The target is a site-specific integrase from Eubacteriales: MQLLNEYIEYIKSIRKLTENTVSSYFIDIKKYLTYIENKSINLFESTENDIISYIIELEKNNVSTATISRSISSIKSFYEYLFLNRYIESNISKNIKKPKIEKKRNRYFKFKRNRGFTRFS

Our starting antibody Fv, with heavy (HC) and light (LC) chains each numbered sequentially: VH: EVQLVQSGAEVKKPGESLKISCKGSGYSFTSYVIGWVRQMPGKGLEWMGDINPKRSKIYYSEKFKVQVTISADKSISTAYLQWSSLKASDTAMYYCARVNNDGSNRMDYWGQGTLVTVSS VL: DIVMTQTPLSLSVTPGQPASISCRSSQSVVSSSGKNYLHWYLQKPGQSPQLLIYEASNRFEGVPDRFSGSGSGTDFTLKISRVEAEDVGVYYCMQTVQIPFTFGQGTKVEIK

Backbone model:
């Protein structure tokens, strides 16, 4: 919790992120840190696979693609802070990619024939 | 004005100990990391390690990890590089530099260097 | 460890002519914030290194605008639009995206 407060001050004062972004990152990182603690993972010895496992957990819980993408952004920002402040030797999150935004598909269904129902779409 | 002032040149024999210093002024000492860089005669630059004096966090390049000790005294805004037993291969110029760890870890201001000569 | 490779290792330039130095990293130096943690230094004869360019393309304070940096990811270039006598020395690229931080081998620039 003290580390999370240090990180929040960094993104407010040095990165100068908006109040809305800071609030969102606080929520995202608090959830992530709770997950790490529940798995008995040492944050400073965490790995790329630990982050990937968390993202899989979010997918299992039907978290939206947009929320997952924001969580990845905040986690990357948090690990960069840890690296810049010498808690870790590298940002282990730098290669993690955000999920692609789903495109709406144009689904045309042939109806046709003779019975009562309508169109579509 | 940001300044890093290093201790003077040293002439030593193999087996002797040595501690060289880097004093920062003109900025908040604990707001920045201090790094150490070796330059062997006629050679390029090698990052040796650094210290975050606010958090007492030290990282070493694996090459130097057992060769030197990095430390700092926040009360006098000074970082140190020390050897317990010098070798002739330690003959080099040693620079300290201020690392902007809130940016991109760039070394923005450098000390004047300390020439260490180790010879029989 | 990230290996930084500079080319050329030595460069002789007629005064007033441009110079270009290449730096290639063995791994991406892009941080999670999208910044290139790649910096350029000049070491003039008998002097300490000095920061010229940080984050690939930003000139450090007091650096003349004839110096410019470009590139992203693993390939970077330092350009001097018109070389002056005071630009003589050894140029180094450096990555700071992961520990250990590593320098290129250096490019010696001379006036002919």
């Amino acid at each position: 919790m003290q580390l999370l407060n240090e990180y929040i001050e960094y993104i407010k004062s040095i990165r100068k992120l908006t109040e809305n972004t800071v609030s969102s990152y606080f929520i995202d990182i608090k959830k992530y840190l709770t997950y790490i603690e529940n798995k008995s993972i040492n944050l400073f010895e965490s790995t790329e696979n630990d982050i990937i496992s968390y993202i899989i957990e979010l997918e299992k819980n039907n978290v939206s693609t947009a929320t997952i993408s924001r969580s990845i952004s905040s986690i990357k920002s948090f690990y960069e802070y840890l690296f810049l402040n010498r808690y870790i030797e590298s940002n282990i999150s730098k290669n993690i990619k955000k999920p692609k935004i789903e495109k709406k598909r144009n689904r045309y269904f042939k109806f046709k024939r003779n019975r009562g129902f309508t169109r579509f779409s | 004005e940001v300044q890093l002032v290093q201790s003077g040149a040293e002439v030593k024999k193999p087996g002797e100990s040595l501690k060289i210093s880097c004093k920062g002024s003109g900025y908040s000492f604990t707001s920045y990391v201090i790094g150490w860089v070796r330059q062997m005669p006629g050679k390029g630059l090698e990052w040796m390690g650094d210290i975050n004096p606010k958090r007492s966090k030290i990282y070493y390049s694996e090459k130097f990890k057992v060769q030197v000790t990095i430390s700092a005294d926040k009360s006098i805004s000074t970082a140190y590089l020390q050897w317990s037993s010098l070798k002739a291969s330690d003959t080099a110029m040693y620079y300290c530099a201020r690392v902007n760890n809130d940016g991109s870890n760039r070394m923005d201001y450098w000390g004047q260097g300390t020439l260490v000569t180790v010879s029989s | 460890d990230i290996v930084m490779t500079q080319t050329p290792l030595s460069l002789s330039v007629t005064p007033g002519q441009p110079a270009s130095i290449s730096c290639r990293s063995s791994q991406s130096v892009v941080s999670s914030s999208g910044k290139n943690y790649l910096h350029w230094y000049l070491q003039k004869p008998g002097q300490s290194p000095q920061l010229l360019i940080y984050e690939a393309s930003n000139r450090f304070e007091g650096v003349p605008d004839r110096f410019s940096g470009s590139g992203s990811g693993t390939d970077f270039t330092l350009k001097i639009s018109r070389v002056e006598a005071e630009d003589v020395g050894v140029y180094y690229c450096m990555q700071t995206v992961q520990i250990p931080f590593t320098f290129g081998q250096g490019t010696k620039v001379e006036i002919k």

Every structure and every effect on binding I describe comes from computation, not from experiment.

## Round 1

Given HC V33I, LC T96R and LC I99R, predicted binding drops sharply. Beforehand, HC V33 rests against the target's R86, LC T96 grazes its F83, and LC I99 pairs backbones with its E89. The variant cannot be placed reliably, and we cannot single out a culprit. The starting design remains our template, the best design so far.

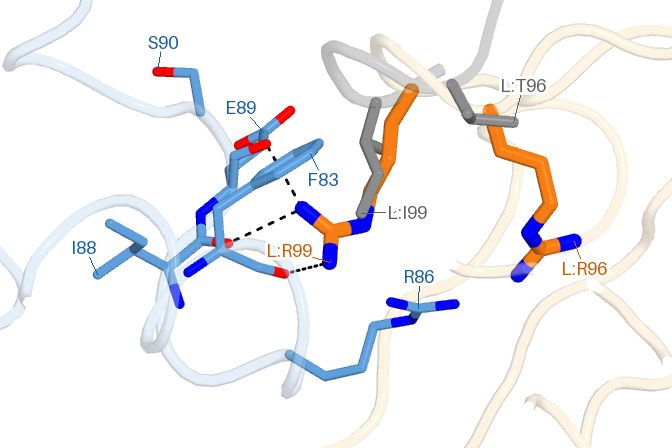
LC I99R and T96R near target F83, R86 and E89, with old side chains gray, new ones orange and target residues blue. Throughout, dashed lines are the polar contacts of just the one model drawn; the text follows the consensus of the predictions, so the two can differ.

## Round 2

The HC N101I variant, altered in CDR-H3, is predicted to bind better. Asparagine hydrogen-bonds to the backbone of target L84, while isoleucine packs against that leucine. Nonpolar contact apparently more than repays the lost bond, and this becomes the template.

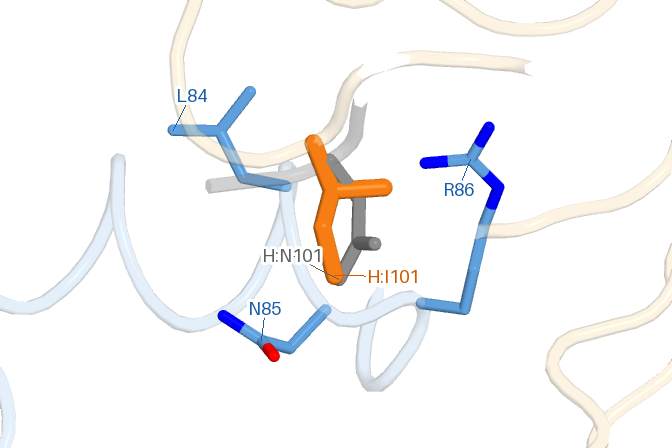
HC N101I beside target L84, N85 and R86.

## Round 3

Compared with the template, the binder carrying LC V30L in CDR-L1 shows essentially no change in predicted affinity. Either side chain only brushes target K94, so the extra carbon probably has little to do. We keep valine.

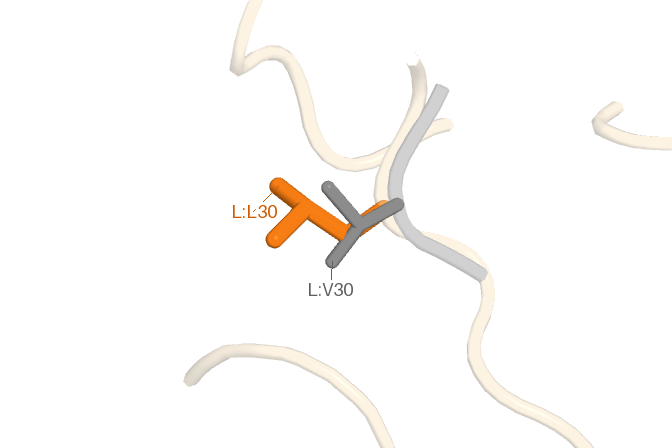
LC V30L, with no target residue close enough to draw.

## Round 4

Carrying HC D50L, LC S31E and LC I99R, the binder is severely impaired in modelled binding. We have no trustworthy structure to explain it. Still, leucine cannot keep HC D50's salt bridge to target R86, and the new glutamate might repel target E80. The template stands.

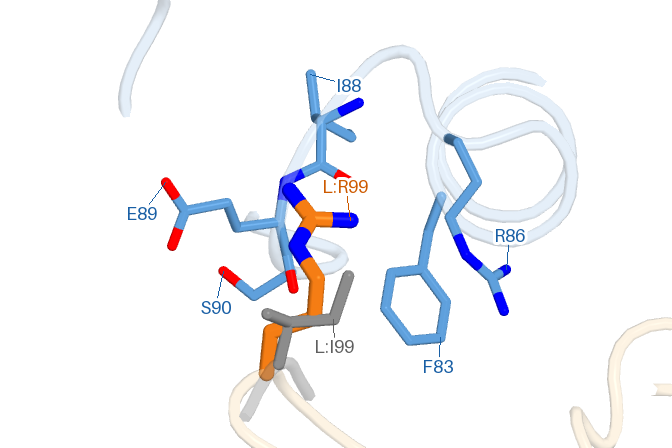
LC I99R, laid onto the template's pose, near target F83, R86 and E89.

## Round 5

With HC N105F in CDR-H3, computed affinity is far lower than the template's. This asparagine hydrogen-bonds to target R86, which phenylalanine cannot do. No dependable pose emerges, but the site plausibly needs something small and polar. Asparagine stays.

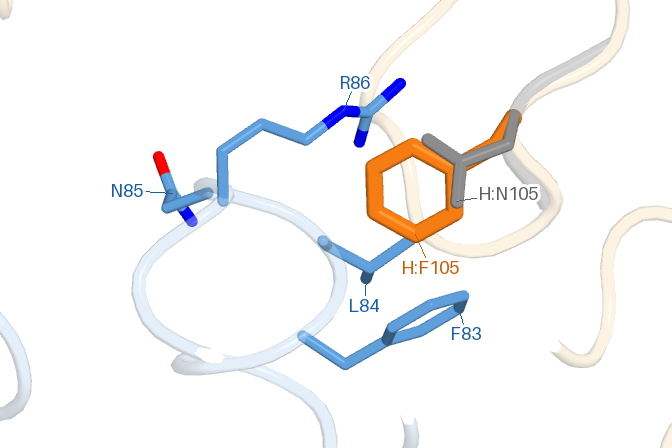
HC N105F, laid onto the template's pose, near target F83 through R86.

## Round 6

Given LC S33E, Y37S and I99T, predicted binding stays about level. LC E33 gives up serine's hydrogen bonding to target E80, but makes a salt bridge to target R15 and a hydrogen bond to target S77. LC S37 loses tyrosine's hold on target E80, F83 and L84, while LC T99 still bonds to the backbone of target E89. Gains and losses may cancel, and we carry nothing forward.

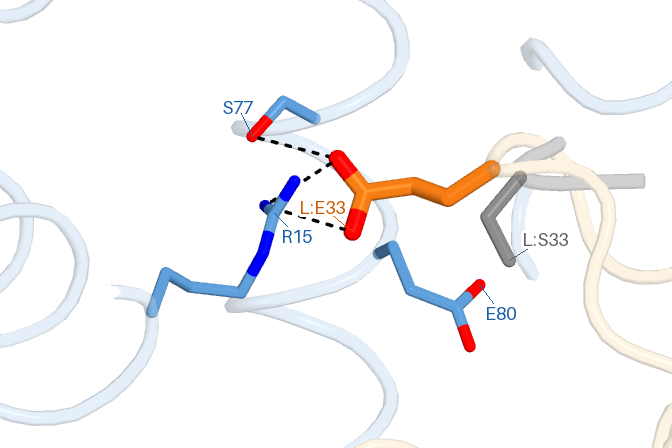
LC S33E with target R15, S77 and E80.

## Round 7

The variant with HC S56G, I101N and G103E is predicted to bind better. HC position 56, in CDR-H2, has no steady target contact either way. The restored HC N101 bonds to the backbone of target L84 again, and HC E103 just reaches that leucine.

Elsewhere, HC R55 and LC F101 pick up contacts with target R86, while LC S32 and S33 lose hydrogen bonds to target E80. Notice that we have undone round 2 and still gained. The contacts do not tell us which replacement is responsible, and all three enter the template.

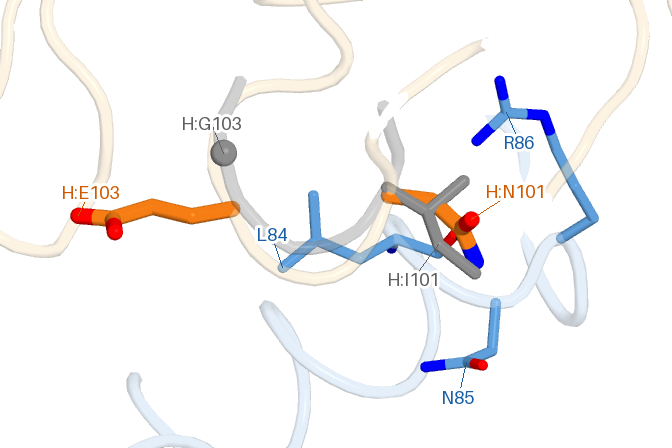
HC I101N and G103E beside target L84, N85 and R86.

## Round 8

Against the template, the binder carrying LC Y37W in CDR-L1 shows a gain in predicted affinity. Tyrosine hydrogen-bonds to target E80 and lies against it and F83. Tryptophan gives up that bond but covers target L84 too, and LC S31 and S32 now bond to E80. The broader ring seems to suit this nonpolar patch, leaving the carboxylate to the serines. We adopt it.

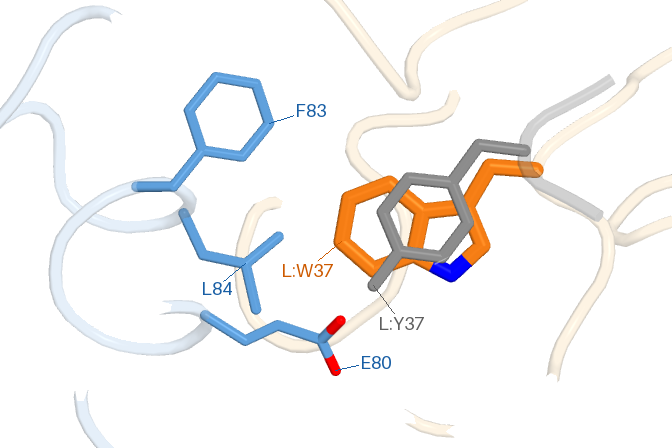
LC Y37W with target E80, F83 and L84.

## Round 9

Carrying HC N101D, the binder is impaired in predicted binding. Asparagine's hydrogen bonds to target N85 and the L84 backbone give way to glancing contact. Isoleucine did well here without such bonds, but it offered packing. Aspartate offers neither, and probably pays a price for its charge. The template is unchanged.

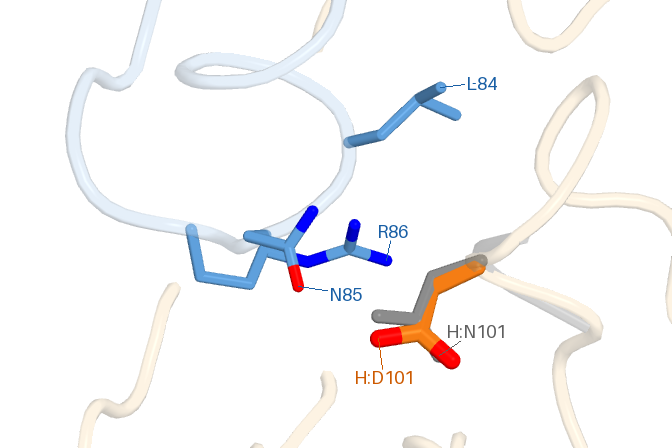
HC N101D beside target L84, N85 and R86.

## Round 10

With HC K57D, LC S33K and LC V97W, expected affinity is far lower. HC D57 keeps little of lysine's packing against target R86. LC K33 loses serine's bonding to target E80 and puts a positive charge beside target R15, where glutamate earlier found a partner. LC W97 keeps contact with target K94 and adds E80, apparently without compensating. We discard the set.

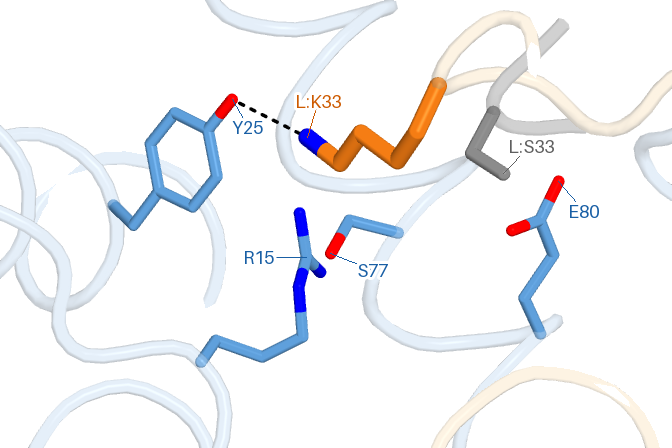
LC S33K among target R15, Y25, S77 and E80.

## Round 11

Given HC D50G, HC N101R and LC I99L, modelled binding drops steeply. Glycine removes the salt bridge to target R86, and arginine puts a long, charged side chain where asparagine bonded to target L84 and N85. Without a reliable pose, these are only suspects. We stay with the template.

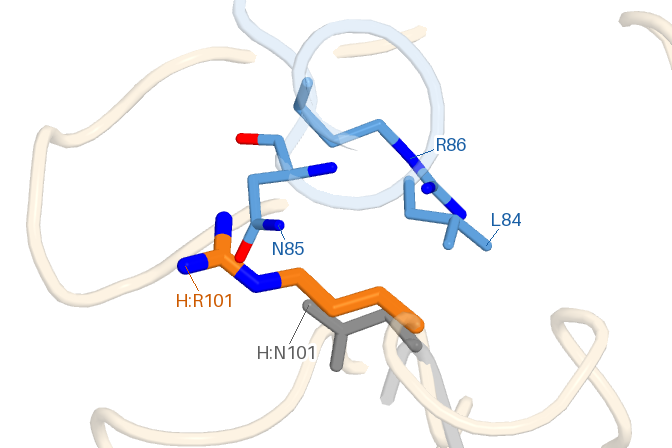
HC N101R, laid onto the template's pose, near target L84, N85 and R86.

## Round 12

The LC S31N variant is predicted to bind worse. Asparagine still hydrogen-bonds to target E80, but its CDR-L1 neighbours, LC S32 and S33, stop doing so. Perhaps the larger side chain disturbs how the whole loop sits. We keep serine.

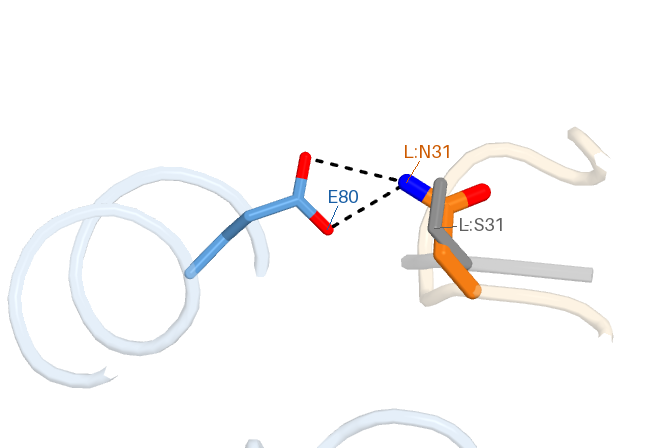
LC S31N beside target E80.

## Round 13

Compared with the template, the binder carrying LC W37R shows a large loss of predicted affinity. Arginine gains a salt bridge to target E80 but gives up the packing on target F83 and L84. Serine lost that packing too, yet was tolerated alongside other replacements, so a charge beside this nonpolar patch may add its own cost. Tryptophan stays.

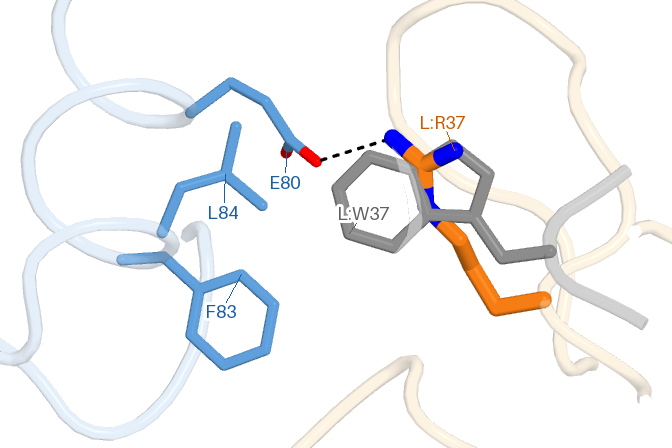
LC W37R with target E80, F83 and L84.

## Round 14

Carrying HC Y59N, LC S31H and LC I99D, the binder is greatly impaired in computed binding. HC N59 bonds to the backbone of target R86 but loses tyrosine's spread across R86, I88 and E89. LC H31 touches target E80 without serine's hydrogen bond. LC D99 trades contact with target F83 for a salt bridge to R86. Lost packing may outweigh the new charge pair, though we cannot separate the replacements. The template holds.

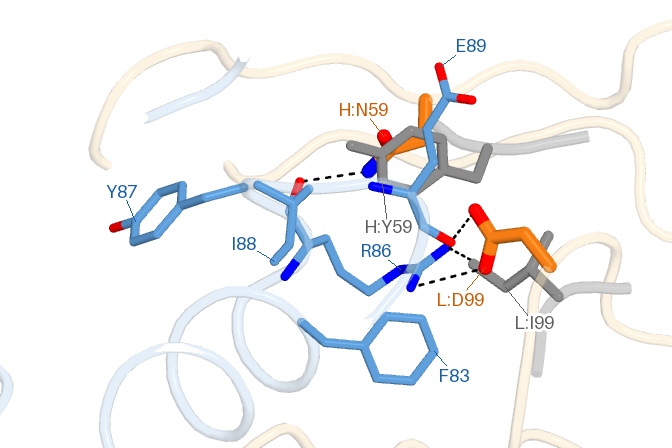
HC Y59N and LC I99D near target F83, R86, I88 and E89.

## What the predictions favor

Our best design comes from round 8. It differs from the start by HC S56G, HC G103E and LC Y37W, and is predicted to bind far better.

Here is its sequence: VH: EVQLVQSGAEVKKPGESLKISCKGSGYSFTSYVIGWVRQMPGKGLEWMGDINPKRGKIYYSEKFKVQVTISADKSISTAYLQWSSLKASDTAMYYCARVNNDESNRMDYWGQGTLVTVSS VL: DIVMTQTPLSLSVTPGQPASISCRSSQSVVSSSGKNWLHWYLQKPGQSPQLLIYEASNRFEGVPDRFSGSGSGTDFTLKISRVEAEDVGVYYCMQTVQIPFTFGQGTKVEIK

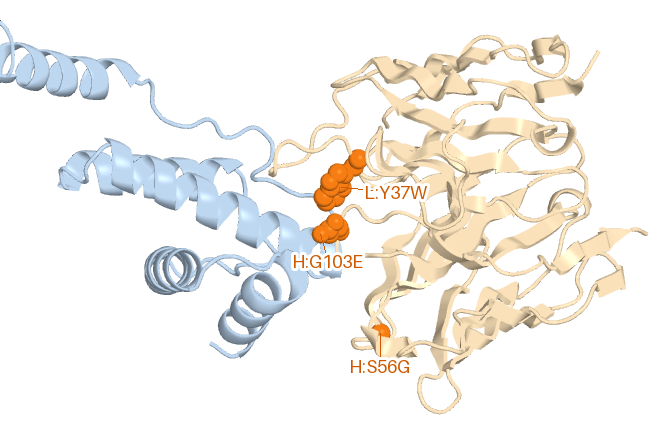
The final complex, target pale blue and binder pale orange, with side chains that differ from the start as orange spheres.

So what does this target want? Around its R86, the predictions favor an acidic partner at HC D50, a small polar one at HC N105, and packing from HC V33, N52, K57 and Y59. Over its F83 and L84, they favor a broad aromatic ring at LC 37, with nonpolar LC I99 also meeting F83. Its E80 suits small hydrogen-bonding residues, the serines at LC 31 to 33. At HC 101, they favor a neutral side chain that either packs against target L84 or bonds to its backbone.

They disfavor aspartate at HC 101, phenylalanine at HC 105, arginine at LC 37 and extra bulk at LC 31. On the weaker evidence of combined replacements, they also advise against removing HC D50, shrinking HC Y59, or putting a positive charge at LC 33 or either charge at LC 99.